# Side-chain swaps in a nanobody against an LprI family protein

The target was a lysozyme inhibitor LprI family protein from Escherichia, possibly a single domain of it.

Target sequence: MQLRAQEQAKYEAEKQIERQAQLQPQKADNLDQSRMAFANADSDLSTVWSKLTPAKKKDLLPSQRQWIKTKDAMCGKVSMQGTDAEVKKMVDCQTQMTLSRIAFLRNQ

Starting nanobody, numbered sequentially along the chain: QVQLQESGGGLVQAGGSLRLSCAASGRIFSFAQMGWYRQAPGKERELVATINSRGTTNYADSVRGRFTIARDNAKNTVYLQMNSLNPEDTAVYYCNAGLFQSIFSPDYQYWGQGTQVTVSS

Modelled complex:
């Protein structure tokens, strides 16, 4: 009798739907984590920059401006436009280039 | 496109209080530094307060102890609580959102249209 098999298939389909619903909050959390990492890197850049002497800031300013252009060309400009995957890829790239710049500035 | 909408301005007696709100459209709010600036007639726009993505605040000396900036990331909104107002606080108040790196490039700064605050003696 196929009734029990149909009920089992329905049960498994409902469990799959429940798993998909739980994964949606997980996917949103991953993008939010990427955005938070970028915000922290931007704030850390502020801290490192603030510790430089006025003379060092003056000397480094043109390279900071060029660094922005290079970073945006490689990663795409900071934007929430696009799919979540496209935004996450851009934000992760932006974060890594910002962390690299922080390391450079700490050795100045 | 990011838009910032200020509200809460108006006319108030000296010694009174106002609370300004700035709602941000778009998702950039969660990693932006938010701030309030003001411009009185005939003067340059000046910093009032900032708050970064970690909640660290900074205030102009003229408002320290009287004004409080706060952010609600869930509502994409920044607030300015203004207490002990005096006539010298009369200005158009502008909300600002930007990344720190915007000091090296104009591309990552956004401004609201402003809200008038008038403090009568």
């Amino acid at each position: 009798m196929q009734l029990r098999a149909q009920e089992q298939a329905k049960y498994e389909a409902e469990k799959q739907i429940e798993r998909q619903a739980q994964l949606q909050p997980q996917k949103a959390d991953n993008l939010d984590q990427s955005r938070m990492a970028f915000a922290n890197a931007d704030s850390d850049l502020s801290t490192v920059w603030s510790k430089l002497t006025p003379a060092k800031k003056k000397d480094l300013l043109p390279s900071q401006r060029q660094w922005i252009k290079t970073k945006d060309a490689m990663c795409g400009k900071v934007s929430m436009q696009g799919t979540d995957a496209e935004v996450k890829k851009m934000v992760d790239c932006q974060t890594q280039m910002t962390l690299s710049r922080i390391a450079f500035l700490r050795n100045q | 496109q990011v838009q910032l909408q200020e509200s809460g301005g108006g006319l108030v007696q000296a010694g009174g209080s106002l609370r300004l709100s700035c709602a941000a459209s778009g998702r950039i709010f969660s990693f932006a530094q938010m701030g309030w600036y003001r411009q009185a007639p005939g003067k340059e726009r000046e910093l009032v307060a900032t708050i970064n993505s970690r909640g660290t605040t900074n205030y102009a000396d003229s408002v320290r102890g009287r004004f409080t900036i706060a952010r609600d990331n869930a509502k994409n909104t920044v607030y300015l609580q203004m207490n002990s107002l005096n006539p010298e606080d009369t200005a158009v108040y502008y909300c600002n959102a930007g990344l720190f790196q915007s000091i090296f490039s104009p591309d990552y700064q956004y401004w609201g249209q402003g809200t008038q605050v008038t403090v009568s003696s």

Every structure and outcome here came from computation, not from experiment.

## 1. F104S

We began in the binder's CDR3, where Phe104 lay against the target's helical residues Trp49, Leu61, Gln64 and Ile68. Bearing F104S, the binder was predicted to bind less strongly than the starting design, our first baseline. The mutant could not be placed reliably. A small, polar serine probably left this largely hydrophobic patch uncovered.

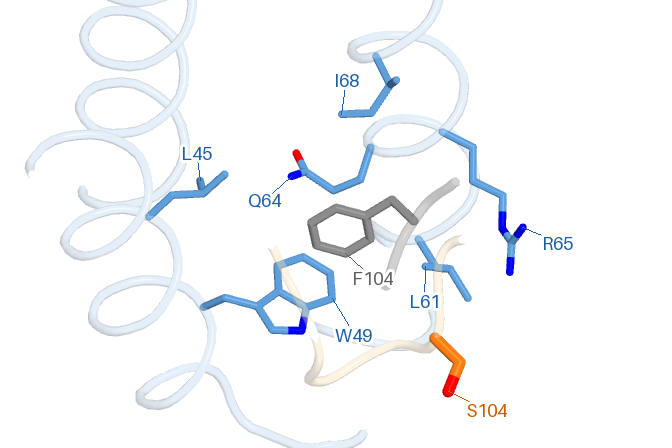
F104S laid onto the earlier pose near Trp49, Leu61 and Ile68, with the old side chain gray, the new one orange and target residues blue. Each close-up shows one of several predicted models, with close polar atoms joined by dashes; some don't hold up in repeat predictions, and the text doesn't count them.

## 2. F100I

Also in CDR3, Phe100 rested on the target's Leu45, Ser46 and Trp49, while its backbone hydrogen-bonded to Asp42. This swap was expected to leave the complex about as strong as before, so the baseline stayed. In a shifted pose, isoleucine kept the backbone bond and touched the target's Asp42 and Ser46. Apparently the aromatic ring was dispensable.

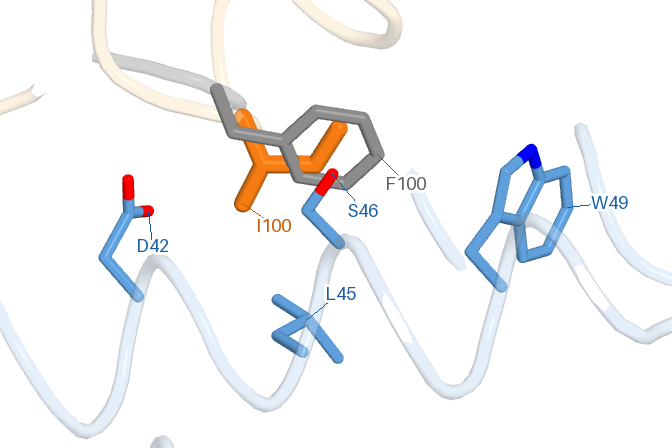
F100I with the target's Asp42, Leu45, Ser46 and Trp49.

## 3. Q101L

Next door, the binder's Gln101 hydrogen-bonded to the target's Asp42 and Lys71 and touched Ile68. Against the baseline, Q101L was computed to be worse, and no dependable pose emerged. Leucine is similar in size but has no amide, so it presumably could not satisfy those charged partners.

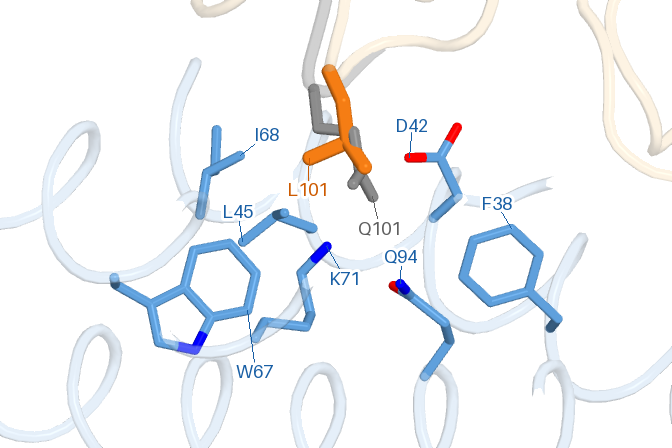
Q101L near the target's Asp42, Ile68 and Lys71.

## 4. F29L/F100S/F104L

Here the binder's Phe100 and Phe104, which covered the target surface around Trp49, changed along with CDR1's Phe29, which had no lasting target contact. With these swaps, the binder was predicted to bind more strongly, and this mutant became the baseline.

Ser100 hydrogen-bonded to the target's Asp42 through both backbone and side chain. Leu104 kept the target's Leu61, Gln64 and Ile68, and Leu29 grazed Arg35. The binder also moved, bringing its Ala32 and Asn52 against the target's Ser43. Smaller side chains may have allowed that seating, but this mutant alone could not apportion the credit.

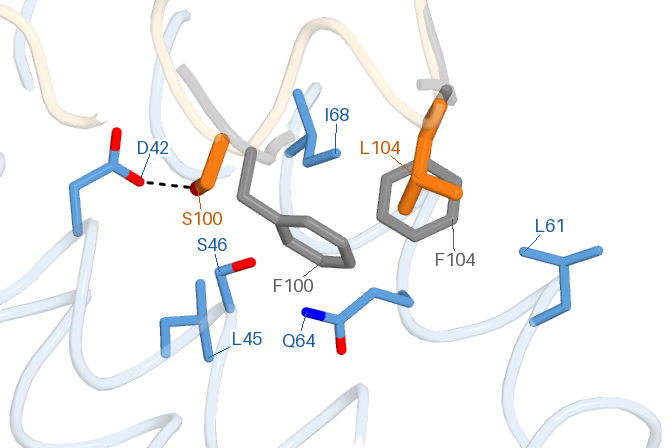
F104L and F100S near the target's Asp42, Leu61 and Ile68, with the old binder laid onto the new pose.

## 5. I28T

In CDR1, Ile28 only brushed the target's Arg35. I28T was expected to weaken the complex. Threonine skimmed the target's Met80 instead, and the binder shifted, losing the Ser43 contacts made by its Ala32 and Asn52. The old residue's faint contact did little to explain this; perhaps isoleucine supported the loop's position.

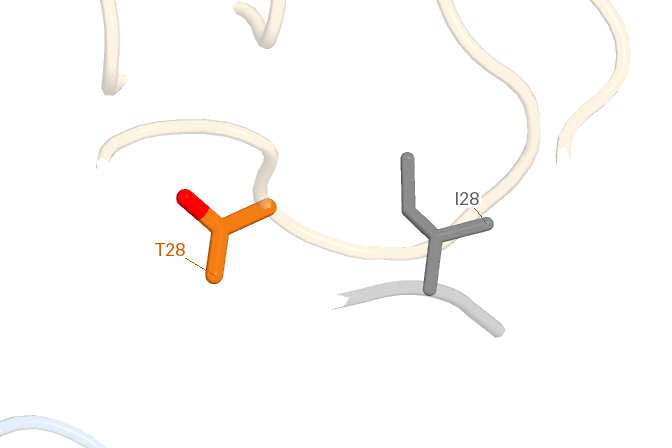
I28T with the old binder laid onto the new pose and no target residue close enough to draw.

## 6. L29F

This swap restored the binder's original phenylalanine where Leu29 grazed the target's Arg35. The prediction came out far worse than the baseline, with no trustworthy placement. So leucine mattered in this background, although so light a contact could hardly explain why. An effect on the shape of CDR1 seemed plausible.

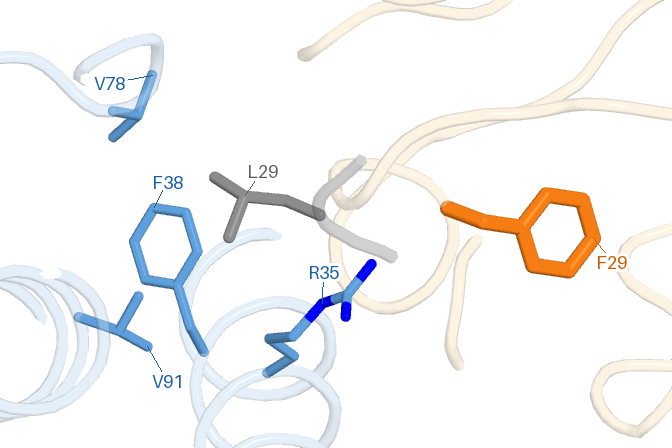
L29F laid onto the earlier pose near the target's Arg35, Phe38 and Val78.

## 7. S53I/R54Y/Y108I

In CDR2, Ser53 hydrogen-bonded to the target's Ala39 backbone, Asn40 and Ser43, and Arg54 formed a salt bridge with Asp44. CDR3's Tyr108 lay along the target's loop from Lys77 to Ser79, bonding to the Val78 backbone. Carrying all three swaps, the binder was predicted to bind far less strongly. It found no convincing pose. Both hydroxyls and the positive charge had gone together, and any of those losses could have contributed.

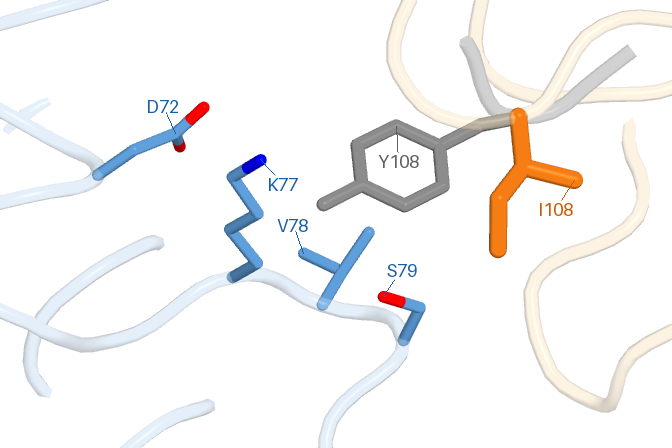
Y108I with the target's Asp72, Lys77, Val78 and Ser79.

## 8. L29F/L99F/Y108F

The binder's Leu29 grazed the target's Arg35, CDR3's Leu99 touched Phe38 and Val78, and Tyr108 bonded to the Val78 backbone. Together, these swaps were expected to weaken the complex. Phe99 added contact with the target's Asp42, Phe108 lay against Asp72 and Lys77 without the hydrogen bond, and Phe29 had no steady partner. Since L29F alone had already hurt, we could not convict the other swaps.

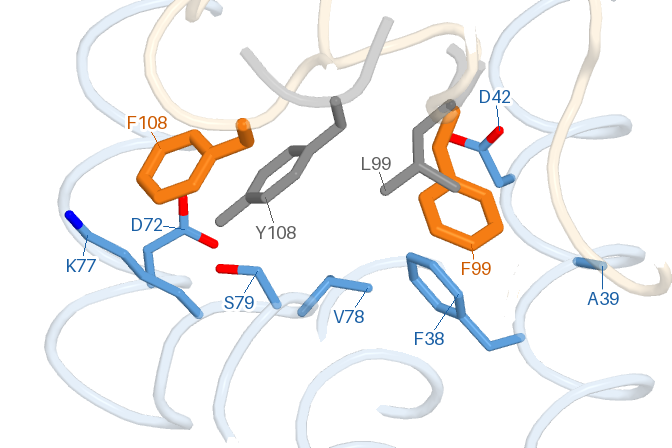
Y108F and L99F near the target's Phe38, Asp42, Asp72 and Val78.

## 9. S100R

The binder's Ser100 sat close against the target's Asp42, hydrogen-bonded to it. Would arginine suit that acidic neighbor? Relative to the baseline, S100R was computed to be far worse, and the model could not settle on a pose. The long, charged side chain probably fitted poorly here, despite the opposite charge nearby.

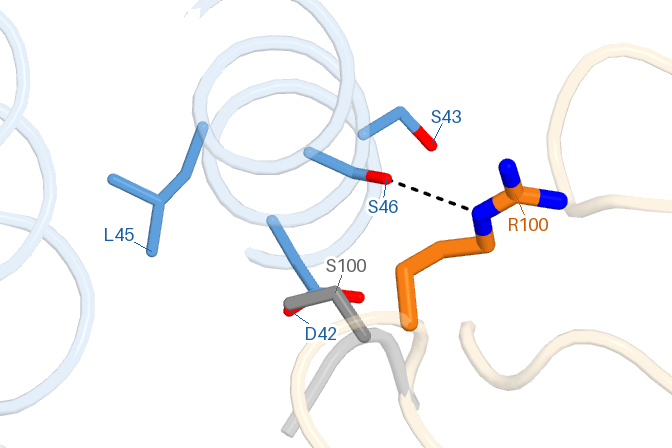
S100R with the target's Asp42, Ser43, Leu45 and Ser46.

## 10. L104V

The binder's Leu104 touched the target's Leu61, Gln64 and Ile68. Bearing L104V, the binder was predicted to bind about as strongly, and leucine stayed. After a shift, valine met the target's Trp49, Leu61 and Arg65, its backbone hydrogen-bonding to Arg65. Recall the serine: this patch seemed to care more about hydrophobic character than exact size.

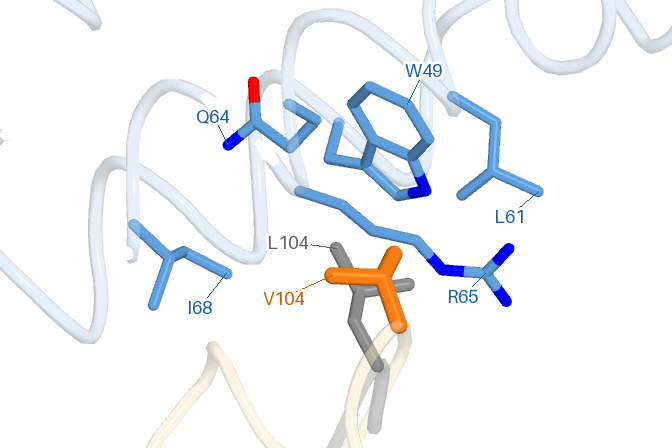
L104V with the target's Trp49, Leu61, Gln64, Arg65 and Ile68.

## 11. L29F/Q33K/S100F

The binder's Leu29 brushed the target's Arg35 and Ser100 bonded to Asp42, while CDR1's Gln33 had no consistent partner. This combination was expected to weaken the complex. Phe100 regained the target's Leu45, Ser46 and Trp49, but neither Phe29 nor Lys33 engaged, and the binder's Ala32 and Asn52 left the target's Ser43. Restoring the phenylalanines may have undone the newer seating, though lysine's part remained unknown.

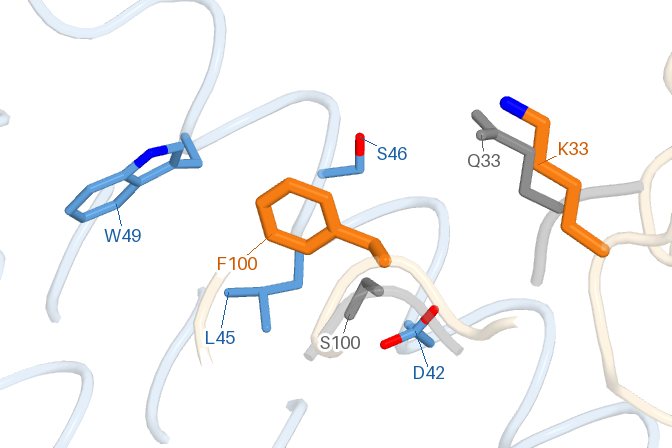
S100F and Q33K, with the target's Asp42, Leu45, Ser46 and Trp49.

## 12. S53R

Back in CDR2, Ser53 nestled against the target's helix, bonding to Asn40, Ser43 and the Ala39 backbone. Compared with the baseline, S53R was far worse in the prediction and gave no credible pose. Arginine can donate hydrogen bonds too, but it was probably too large for so close an approach.

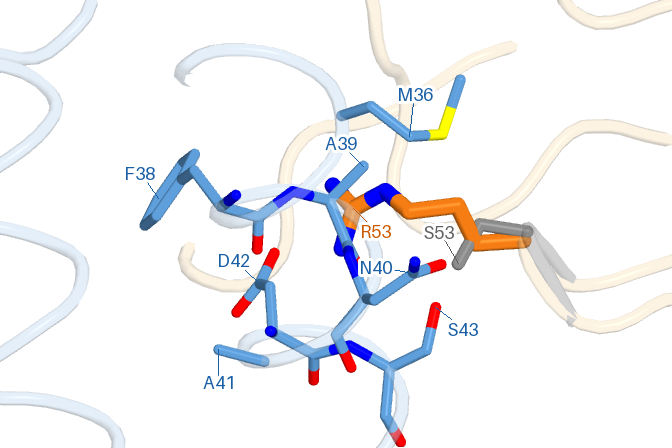
S53R laid onto the earlier pose near the target's Ala39, Asn40 and Ser43.

## 13. F31Y

In the baseline, CDR1's Phe31 made only glancing contact with the target's Ala39. With F31Y, the binder was predicted to bind more strongly, and we had a new baseline.

Tyr31 hydrogen-bonded to the target's Asp32 and lay against Arg35 and Met36. The pose adjusted, and the binder's Ile28 reached the target's Val78 and Ser79. The added hydroxyl likely anchored the ring where it could make useful contact with the helix.

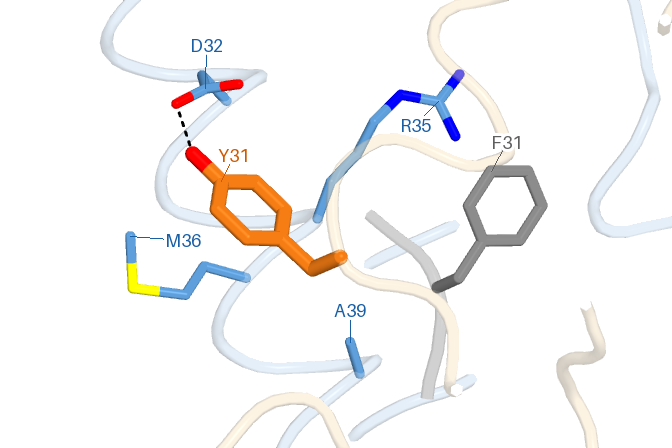
F31Y with the target's Asp32, Arg35, Met36 and Ala39.

## 14. Y31L

Now the binder's Tyr31, engaged with the target's Asp32, Arg35 and Met36, became leucine. This swap was expected to weaken the complex. Leu31 held no persistent contact, and the binder's Ile28 lost the target's Ser79. Hydrophobicity alone apparently could not replace tyrosine's reach and hydroxyl.

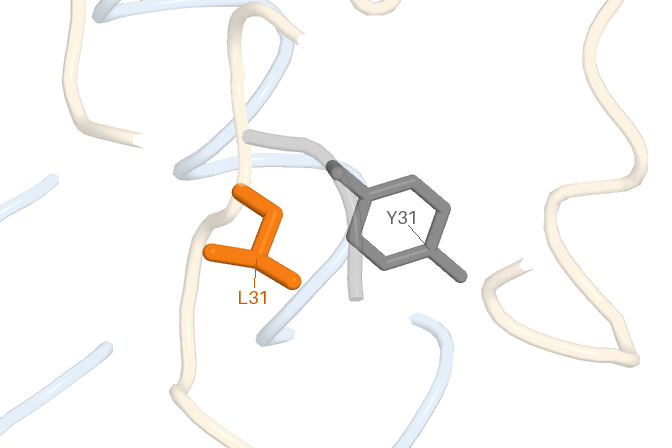
Y31L with the old binder laid onto the new pose and no target residue near enough to draw.

## 15. N52T/S100A/L104E

CDR2's Asn52 touched the target's Ser43. The binder's Ser100 now bonded to the target's Lys71 as well as Asp42, and Leu104 covered Trp49, Leu61 and Gln64. Against the baseline, this mutant was computed to be far worse.

Thr52 gained a hydrogen bond to the target's Ser43, and Glu104 a salt bridge with Arg65. But the hydrophobic cover disappeared, Ala100 lost the target's Lys71, and Tyr31 lost its bond to Asp32. The new polar pairs apparently could not repay those combined losses.

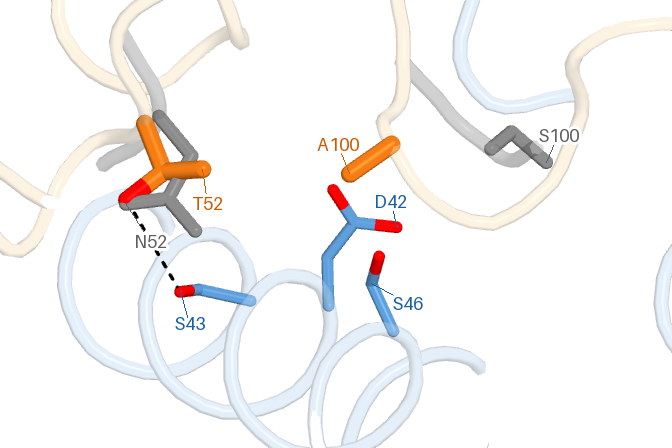
S100A and N52T near the target's Asp42, Ser43 and Ser46, with the old binder laid onto the new pose.

## 16. R27H/Y31D/L104Q

CDR1's Arg27 formed a salt bridge with the target's Asp32, which also bonded to the binder's Tyr31, while Leu104 occupied the target's Trp49 patch. Bearing these swaps, the binder was predicted to bind far less strongly. Its placement was unresolved. Aspartate may have repelled the target's Asp32, histidine probably gave up the salt bridge, and glutamine likely suited the hydrophobic patch poorly; we could not separate these effects.

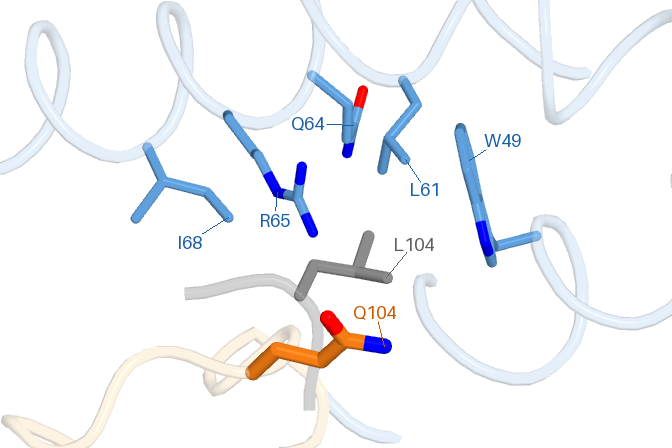
L104Q laid onto the earlier pose near the target's Trp49, Leu61 and Arg65.

## 17. I28Y/Y31F/S100Y

The binder's Ile28 touched the target's Val78 and Ser79, Tyr31 bonded to Asp32, and Ser100 bonded to Asp42 and Lys71. These swaps were expected to weaken the complex greatly.

Tyr28 moved to the target's Leu31 and Arg35, and Tyr100 hydrogen-bonded to Lys71, Asp72 and Gln94. Yet Phe31 merely skimmed the target's Ala39, and the binder's Arg27 lost its salt bridge. Losing the grip on the target's Asp32 plausibly contributed, however well connected Tyr100 looked.

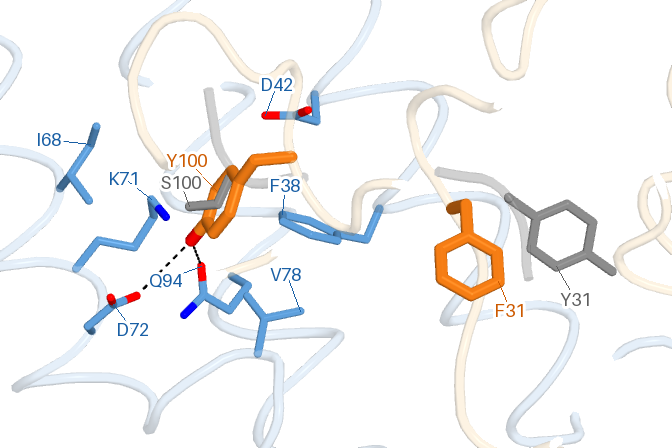
S100Y and Y31F, with the target's Phe38, Asp42, Lys71, Asp72 and Gln94.

## 18. S100K

The binder's Ser100 linked the target's Asp42 and Lys71. For S100K, the computed result was far worse than the baseline. Lysine only brushed the target's Phe38 and Asp42, and in the altered pose the binder's Tyr31 lost its bond to Asp32. As with arginine, a long cation seemed unwelcome, perhaps because the target's Lys71 was close by.

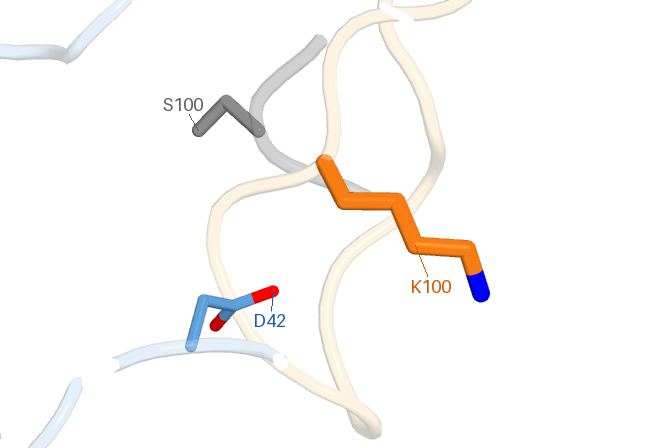
S100K near the target's Asp42, with the old binder laid onto the new pose.

## 19. Y31A/L99R/S105G

The binder's Tyr31 held the target's Asp32, Arg35 and Met36, while in CDR3 Leu99 touched the target's Ala39 and Ser105 touched Ile68. With these swaps, the binder was predicted to bind far less strongly.

Arg99 formed a salt bridge with the target's Asp42 but came close to the like-charged Lys71. Ala31 hardly reached the target, Gly105 made no lasting contact, and the pose moved. Losing tyrosine probably contributed, although no swap here was tested alone.

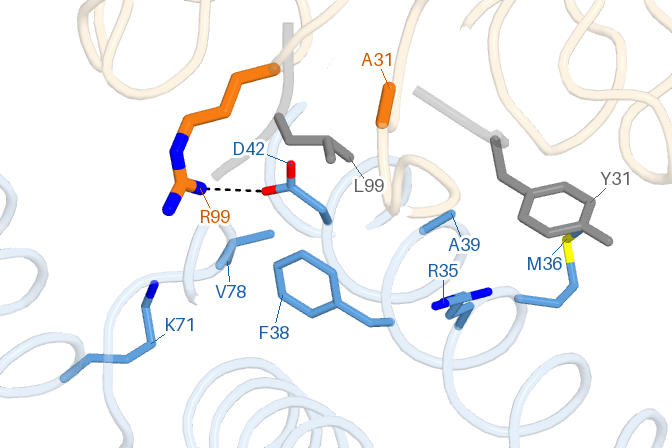
L99R and Y31A near the target's Arg35, Asp42 and Lys71.

## What this target wanted

The best design was mutant 13, carrying F29L/F31Y/F100S/F104L. Its predicted binding was far better than the starting design's, with moderate confidence in the modelled interface.

Final sequence: QVQLQESGGGLVQAGGSLRLSCAASGRILSYAQMGWYRQAPGKERELVATINSRGTTNYADSVRGRFTIARDNAKNTVYLQMNSLNPEDTAVYYCNAGLSQSILSPDYQYWGQGTQVTVSS

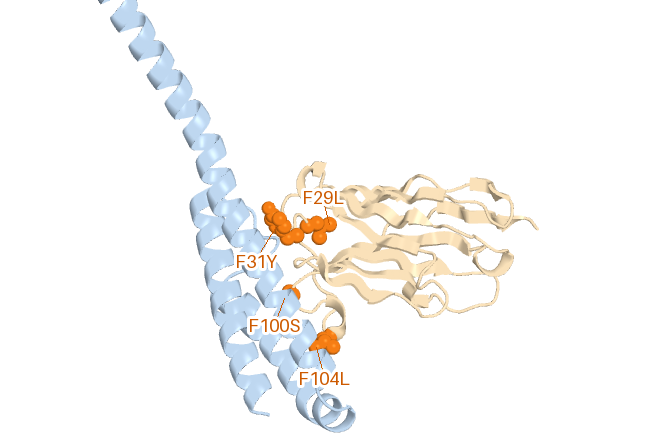
The final complex, with the target pale blue, the binder pale orange and side chains that differ from the start as orange spheres.

In CDR1, the predictions favored tyrosine at 31, joining Arg27 at the target's Asp32. They also preferred Ile28 and Leu29, for reasons the contacts only partly revealed. In CDR2, they favored a small hydrogen-bonding residue at 53, against the target's Asn40 and Ser43. Arg54, paired with the target's Asp44, was retained but never tested alone.

In CDR3, the best predictions had serine at 100 and glutamine at 101, both with backbones bonded to the target's Asp42. Position 104 called for a hydrophobic side chain, leucine or valine, against the target's Trp49 and Leu61. Tyr108 bonded to the target's Asp72 and Val78, though its own contribution was not isolated.

The predictions argued against bulk at the binder's position 53, long cations at 100, leucine at 101, polar side chains at 104 and phenylalanine at 29. They favored preserving existing hydrogen bonds and hydrophobic cover over trading them for a new salt bridge.